The starting design was a nanobody of 116 residues, set against sex-regulated protein janus-B from Ixodes, or what may be one domain of that protein.

The target's sequence: MSAASFESIPTVKLDNGRFKYILIKVHDKNDDSRTKLIVRGSAGAAYHSDIFDSESAKIEAIQGLELECLGGGRIIHNPDRKEIKVFGYSQGYGQADHSKTVEILKNFYPNYDSITFSNEGY

The starting nanobody: QVQLQESGGGLVQPGGSLRLSCAASGDISSLIFEGWYRQSPGKQRELVATIFGGGSTNHVYSVKGRFTISRENAKNAWYLQMNSLKPEDTGVYYCHAVDRNALESWGQGTQVTVSS

A model of the two together, with the target as the first chain:
């Protein structure tokens, strides 16, 4: 697999409002030394596993890639106020490292006024 | 891509100190945060400390007050100062970095052994 295909996977996909999110590690099956973190949040997901299953179907169709869920939580994304709050946990996958999620989001939304996390809540 | 190399591990008695170093080469301007992880025998790799692009740091509770992460931008390096070492700190320590595309890079690991 070319480096362009691996790196071209969108790093962040979020809806607006309040929704479940997961932090995912994308593995290159041919090179375990290199991985990519991606953030996925979906207002339409009834369970955190719905997000993971949907992303797996899309990304693992690319030969040589495999996904691992690193945990989850919820996000409140208010684009009108340029604010994101990351919190909570996934019952099935556990709590993501929200501090890493926030740093990734700050890089993706550099003009946002507030991007924060809490390890509290559900 | 970014290549990472740890140094500074070794054998130390309880209560002692070590300073781990991570040297980075390659496209280092793209890094958004760096850190240290450790893996004890029979356990999963766990976070120890992170330093973010703005200079703020985070340490896990088991090492707070004893370990300090720092970064020296001029040398493309970051460090883990480990004081008051306990046998429970024994493990392989890995430096870790994440770039603007959220690609992770890992060092090969350096052994730390705390034993009398």
């Amino acid at each position: 697999m070319s480096a362009a295909s691996f790196e071209s996977i969108p790093t962040v996909k979020l809806d607006n409002g309040r929704f479940k999110y997961i932090l995912i590690k994308v593995h290159d099956k041919n090179d375990d030394s290199r991985t990519k973190l991606i953030v996925r949040g979906s207002a339409g997901a009834a369970y955190h596993s719905d997000i993971f299953d949907s992303e797996s179907a899309k990304i693992e169709a690319i030969q040589g890639l495999e996904l691992e869920c690193l945990g989850g939580g919820r996000i409140i994304h208010n684009p009108d106020r340029k604010e994101i709050k990351v919190f909570g946990y996934s019952q099935g996958y556990g709590q993501a490292d929200h501090s890493k999620t926030v740093e990734i989001l700050k890089n993706f939304y550099p003009n946002y006024d507030s991007i924060t996390f809490s390890n509290e809540g559900y | 891509q970014v290549q990472l190399q740890e140094s500074g591990g070794g054998l130390v008695q309880p209560g002692g100190s070590l300073r781990l170093s991570c040297a980075a080469s390659g496209d280092i301007s793209s890094l958004i945060f760096e850190g240290w992880y450790r893996q004890s025998p029979g356990k999963q790799r766990e976070l120890v400390a992170t330093i973010f692009g703005g200079g703020s740091t985070n340490h896990v509770y088991s090492v707070k007050g004893r370990f300090t992460i720092s970064r020296e931008n001029a040398k493309n390096a970051w460090y883990l100062q480990m004081n008051s070492l306990k046998p429970e700190d024994t493990g392989v320590y890995y430096c870790h970095a994440v770039d603007r595309n959220a690609l992770e890079s890992w060092g090969q690991g350096t052994q730390v052994t705390v034993s009398s």

Residues are numbered sequentially along each chain, not by an antibody scheme. Every structure and outcome here came from a prediction model, and none was measured in an assay.

The nanobody's CDR3 lay along a target strand, with Ala102 and Glu104 pairing backbone to backbone with the target's Leu37 and Thr35. Glu104 also formed a salt bridge with target Lys25, and the binder's Leu103 rested on target Phe6, Glu7 and Lys36. Nearby, the binder's Ile32 and Phe33 in CDR1 and Phe52 in CDR2 covered a target helix running from Ser99 to Asn107, while framework Tyr37 hydrogen-bonded to that helix's Lys100. Each variant was built on the working design, meaning the best so far, and compared with it.

We began in CDR3 with Glu104Gln, which came out far behind in the prediction. Besides its salt bridge to target Lys25, the glutamate had hydrogen-bonded to Thr35 and leaned on Leu37. With glutamine, the model could not place the nanobody reliably. Glutamine keeps nearly the same shape but has no charge, which suggests that the negative charge beside Lys25 mattered.

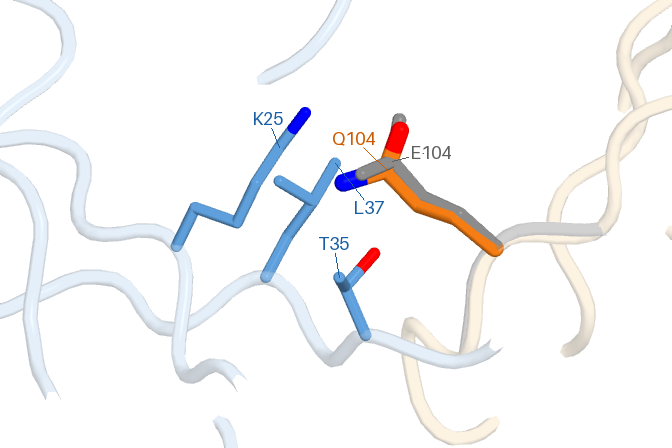
Glu104Gln laid onto the earlier pose near target Lys25, Thr35 and Leu37, with the old side chain gray, the new one orange and target residues blue. Each close-up shows one of several predicted models, with close polar atoms joined by dashes; only those that persist from model to model count as bonds in the text.

Ala102Lys with Glu104Asp, both in CDR3, gave a large predicted loss and no dependable pose. The binder's Ala102 had nestled against target Leu37 and Ile104, a greasy spot that may not accept a long, charged lysine. Aspartate kept the negative charge but had less reach toward Lys25. Either substitution could have been responsible.

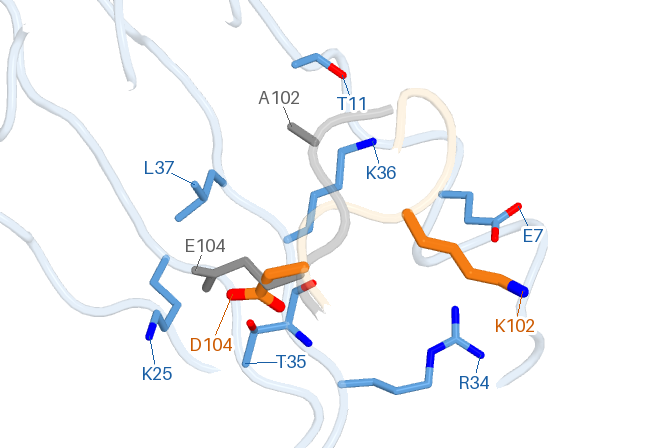
Ala102Lys and Glu104Asp laid onto the earlier pose, with target Lys25, Thr35, Lys36 and Leu37.

With Glu104His alone, the modelled interaction got much weaker, and the nanobody's placement was again uncertain. Histidine can form hydrogen bonds, but its mostly neutral ring was presumably a poor replacement for a carboxylate facing target Lys25.

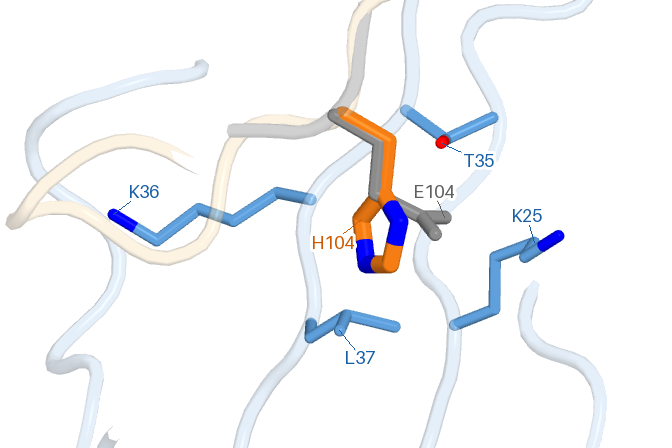
Glu104His laid onto the earlier pose, beside target Lys25, Thr35 and Leu37.

Asn101Tyr, also in CDR3, left predicted binding essentially unchanged. The asparagine had made hydrogen bonds involving backbone atoms with target Thr11 and Lys36, and the tyrosine retained only the one to Thr11. The position apparently had room for a ring but gained nothing from it, so the starting design stayed in place.

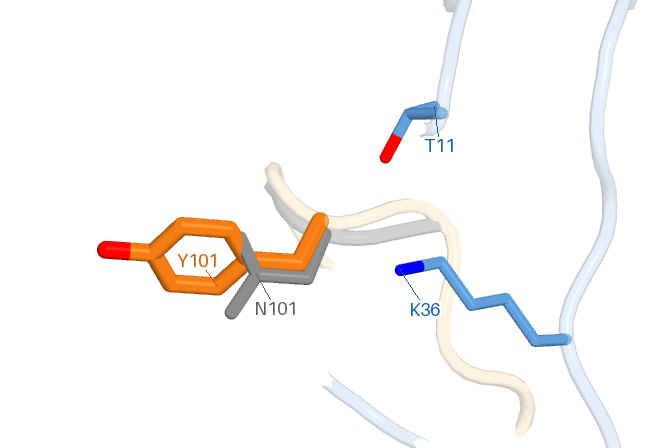
Asn101Tyr with target Thr11 and Lys36.

Phe33Tyr in CDR1, combined with Glu104Arg, was far inferior by the score, and no trustworthy complex emerged. The binder's Phe33 had lain against Lys100 and Glu103 of the target helix, and tyrosine added a hydroxyl to that ring. Arginine put a positive charge where target Lys25 had met a negative one. Repulsion was a plausible cause, though the tyrosine's share could not be separated.

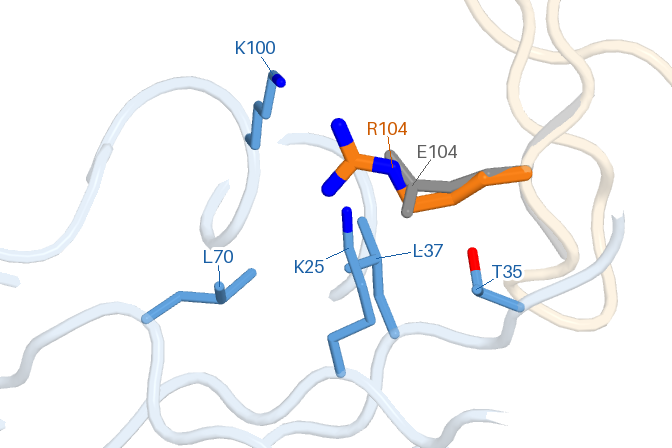
Glu104Arg laid onto the earlier pose, near target Lys25, Thr35 and Leu37.

Asn58Arg in CDR2, together with Leu103Ile in CDR3, came out ahead in the prediction. Asn58 had only grazed target Ser99, whereas the longer, positive arginine hydrogen-bonded to it and formed a salt bridge with Asp97, in the loop just before the helix. The isoleucine kept leucine's contacts with target Glu7 and Lys36 but lost Phe6. The new polar contacts offered a tempting explanation, although neither substitution was tested alone. Both entered the working design.

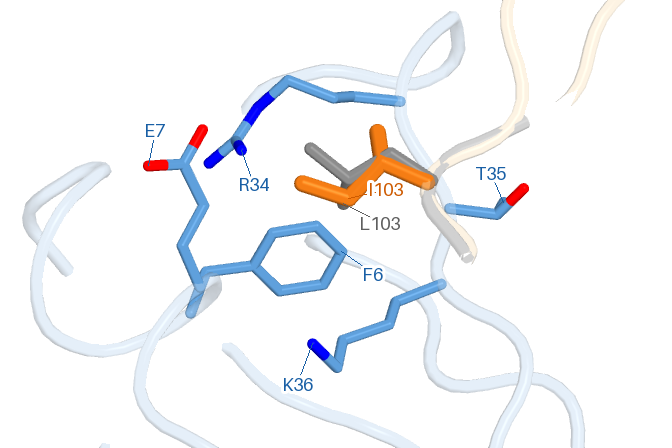
Leu103Ile among target Phe6, Glu7 and Lys36.

Next came two CDR1 substitutions, Ile32Leu and Phe33Trp, and predicted binding was sharply reduced. The original residues had covered the target helix, Ile32 at its Ile104 and Asn107, and Phe33 at its Lys100 and Glu103. Both replacements were still hydrophobic, but they changed the shape of this surface, and the model found no convincing way to seat it.

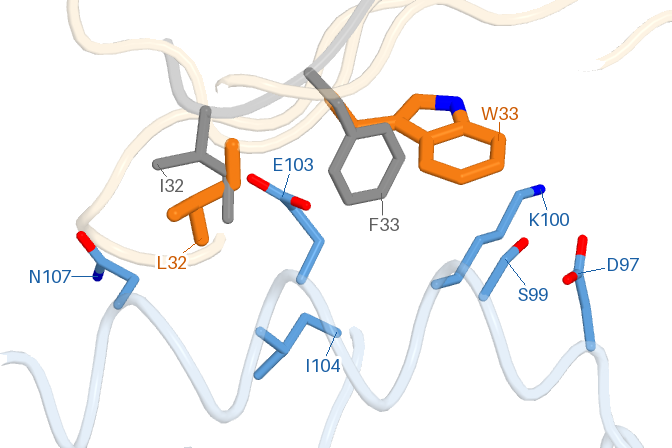
Ile32Leu and Phe33Trp laid onto the earlier pose, against target Lys100, Glu103, Ile104 and Asn107.

Ile32Leu by itself was also a large predicted loss. Leucine is the same size as isoleucine and simply branches one carbon farther from the backbone, yet the pose became unreliable. The earlier contacts with target Ile104 and Asn107 did not explain so strong a response.

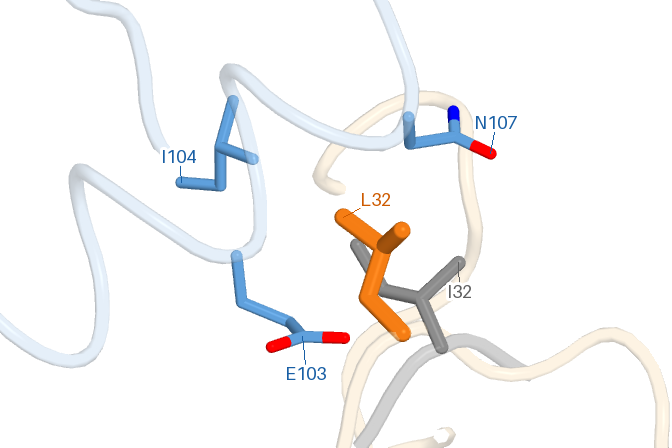
Ile32Leu laid onto the earlier pose, near target Ile104 and Asn107.

Phe33Trp by itself fell far behind in the prediction too, leaving no credible pose to inspect. The larger ring may have been hard to fit against target Lys100 and Glu103 as this design sat. On this background, then, either CDR1 substitution was enough to unsettle the model.

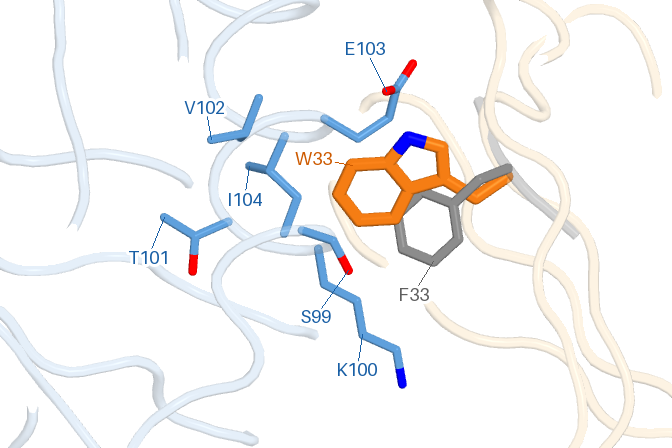
Phe33Trp laid onto the earlier pose, near target Lys100, Glu103 and Ile104.

Back in CDR3, Arg100His made the modelled interaction much weaker. The binder's Arg100 had been linked to target Asn107 by a hydrogen bond involving the backbone, and with histidine the complex had no well-defined arrangement. That contact alone hardly accounted for the result. Arginine may also have helped to hold the loop in shape.

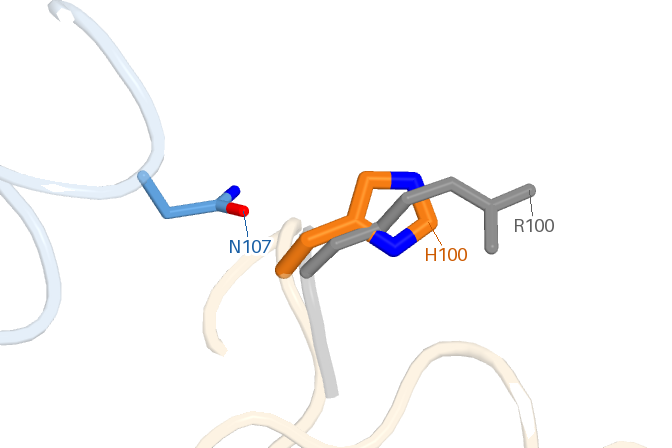
Arg100His laid onto the earlier pose, next to target Asn107.

Phe52Leu in CDR2, with the reversion Ile103Leu in CDR3, was inferior by the score. Leu52 touched target Ser99 and Glu103, as the phenylalanine had, and the binder's Leu103 recovered its contact with target Phe6. Elsewhere, Asn101 lost its hydrogen bond to target Lys36. A smaller side chain at 52 may have covered the helix less well, but the loss could not be assigned to either substitution.

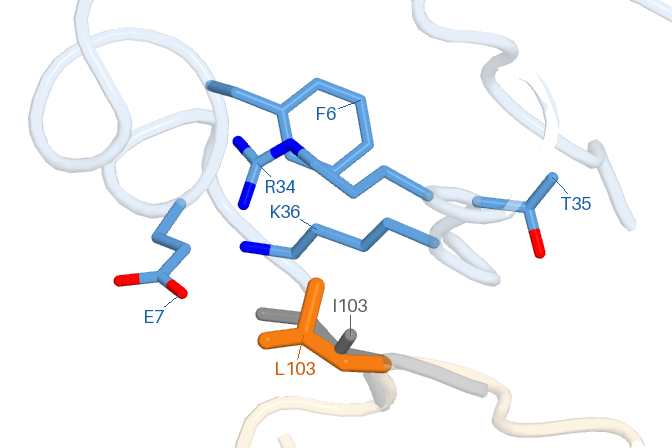
Ile103Leu with target Phe6, Glu7 and Lys36.

Ile32Leu then returned alongside Gly54Asp in CDR2, and predicted binding was improved. Leu32 sat on target Ile104 and Asn107, just as isoleucine had, and position 54 made no lasting contact as either glycine or aspartate. Arg58 even lost its salt bridge to target Asp97, and Asn101 lost its hydrogen bonds to Thr11 and Lys36. The contacts therefore did not explain the gain.

Still, Ile32Leu alone had fared very badly on the same working design, so Asp54 made the difference between those two variants. It may have acted indirectly, by restricting a flexible loop or changing the local charge. Both substitutions were carried forward.

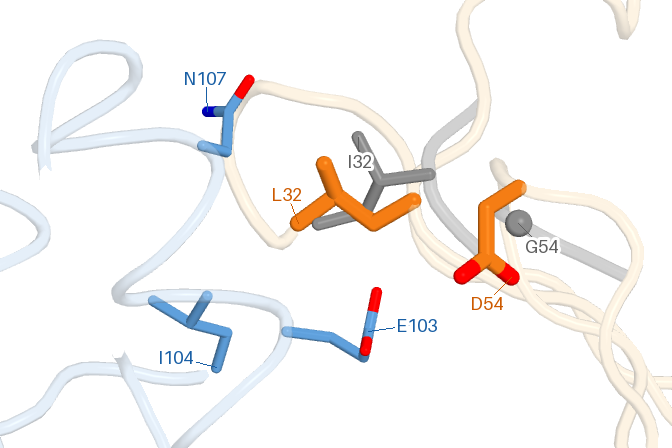
Ile32Leu and Gly54Asp, with target Glu103, Ile104 and Asn107.

Phe52Met with Glu104Leu came out far behind in the prediction, without a reliable placement. Methionine replaced a CDR2 ring that now rested only on target Glu103. Leucine could offer neither the salt bridge to target Lys25 nor a side-chain hydrogen bond to Thr35. The result matched earlier losses at the binder's position 104 and told us little about methionine.

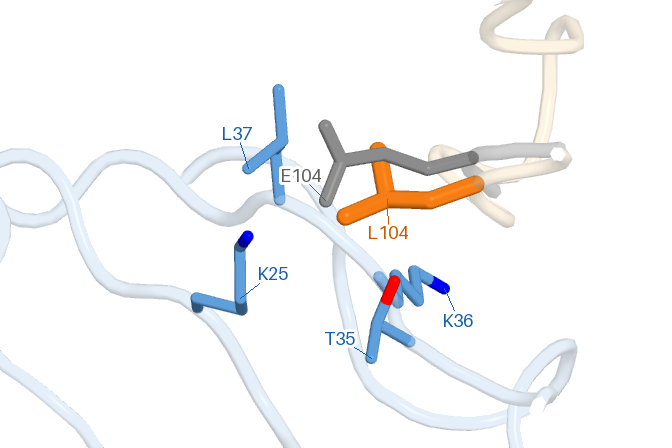
Glu104Leu laid onto the earlier pose, near target Lys25, Thr35 and Leu37.

Phe33Trp, tried on the current working design, was a predicted gain and was kept. Tryptophan preserved phenylalanine's contacts with target Lys100 and Glu103 and extended to Leu37 and Ile104, so its broad ring spanned the helix and the strand. Arg58 also regained its salt bridge with target Asp97.

Notice that this design differed from the earlier Ile32Leu and Phe33Trp variant only by Asp54. The extra hydrophobic contact plausibly helped, but the benefit depended on a residue that made no steady contact with the target.

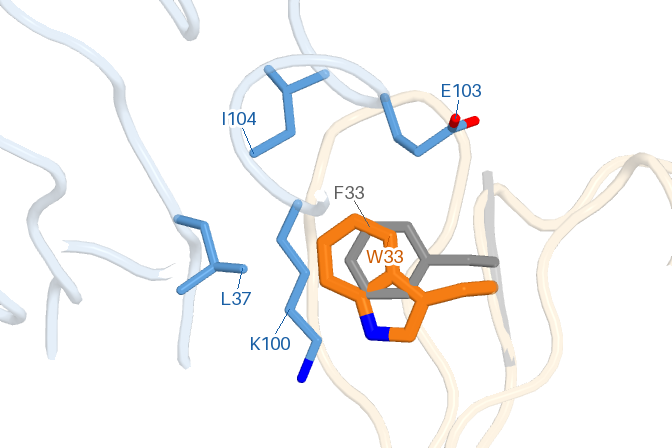
Phe33Trp with target Leu37, Lys100, Glu103 and Ile104.

With Thr50Tyr in CDR2, the modelled interaction got weaker. Threonine had scarcely reached target Lys100, while tyrosine both lay against it and hydrogen-bonded to it. More contact thus came with a poorer prediction. Crowding near Trp33, which used the same lysine, was one possibility, but the contacts themselves gave no reason.

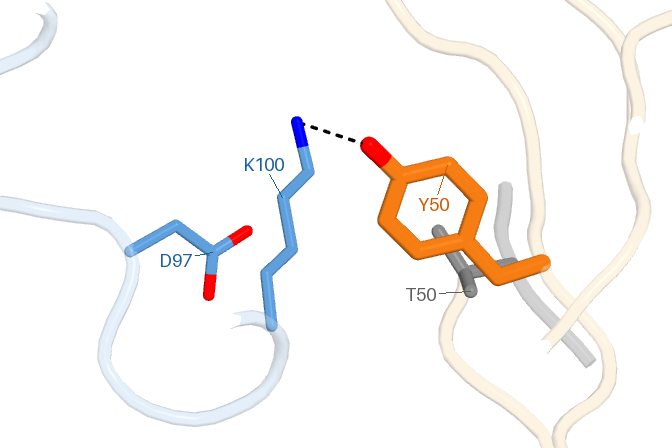
Thr50Tyr near target Asp97 and Lys100.

Ile103Arg with Glu104Ile, neighbours in CDR3, greatly reduced predicted binding and left the pose unresolved. The binder's Ile103 had rested against target Glu7 and Lys36, so an arginine there would have faced both an opposite and a like charge. Isoleucine at 104 again removed the partner of target Lys25. That may have been enough, so the effect of the arginine remained unknown.

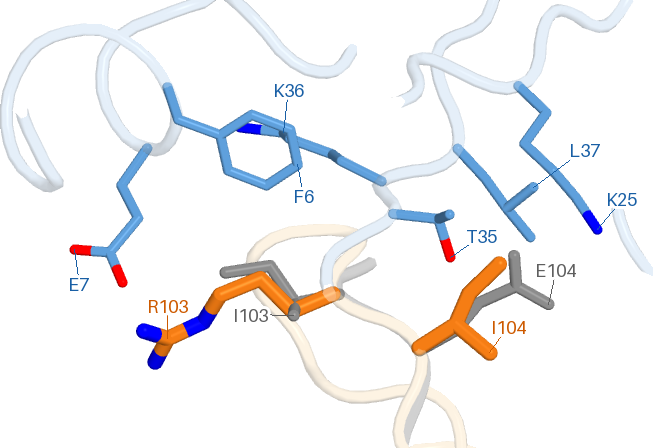
Ile103Arg and Glu104Ile laid onto the earlier pose, with target Glu7, Lys25, Thr35, Lys36 and Leu37.

Phe52Trp in CDR2 was superior by the score and joined the working design. Where phenylalanine had touched only target Glu103, tryptophan covered Ser99 and Lys100 as well. Lysine and glutamate carry their charges on hydrocarbon stems, and a wide aromatic face can lie along those stems, which probably suited this polar stretch of helix.

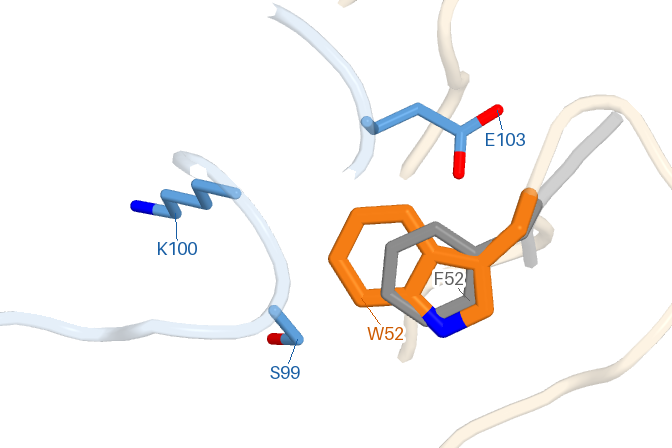
Phe52Trp against target Ser99, Lys100 and Glu103.

Asn101Ser in CDR3 came out about level in the prediction and was not kept. Asparagine by now only brushed target Thr11 and Lys36, and serine did the same, although the binder's Arg100 picked up packing against target Asn107. As with the earlier tyrosine, the side chain at 101 seemed to matter little.

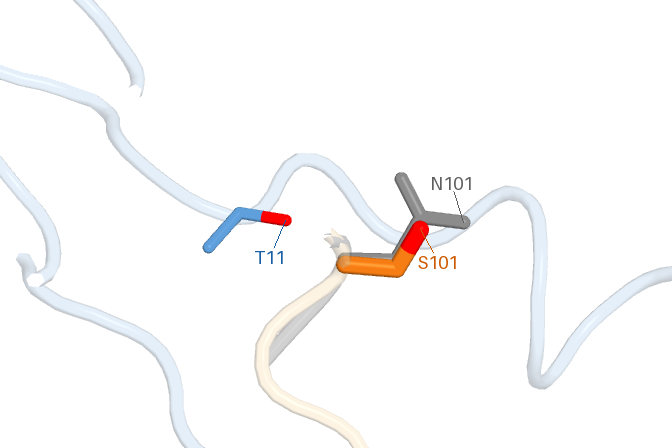
Asn101Ser beside target Thr11.

The best design overall was therefore the one completed by Phe52Trp. It carried Ile32Leu, Phe33Trp, Phe52Trp, Gly54Asp, Asn58Arg and Leu103Ile, and it came out far ahead of the start in the prediction, with a confidently modelled interface. In that complex, the binder's Ile103 also reached target Phe6, and its framework Gln1 hydrogen-bonded to target Arg34.

The final sequence: QVQLQESGGGLVQPGGSLRLSCAASGDISSLLWEGWYRQSPGKQRELVATIWGDGSTRHVYSVKGRFTISRENAKNAWYLQMNSLKPEDTGVYYCHAVDRNAIESWGQGTQVTVSS

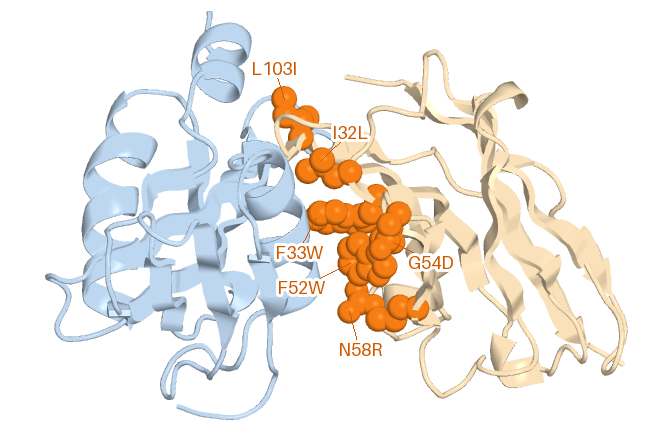
The whole final complex, with the target pale blue, the binder pale orange and the side chains that differ from the start as orange spheres.

So what did this target want from a binder? The predictions favored a CDR3 paired with the target strand at Thr35 and Leu37, with glutamate at binder position 104 facing target Lys25. Every variant that replaced this glutamate was a large predicted loss, even with a lone change to glutamine. Around it, the favored design kept arginine at 100, a small alanine at 102 and a hydrophobic isoleucine at 103, while position 101 tolerated both larger and smaller side chains.

Over the target helix, the predictions favored broad hydrophobic cover, with tryptophans at binder positions 33 and 52, leucine at 32, and an arginine at 58 reaching target Asp97 and Ser99. Leu32 and Trp33 did well only when Asp54 was present, so the three are best carried together. The predictions argued against giving up Glu104, putting histidine at 100 or tyrosine at 50, and assuming that an added contact would bring a gain.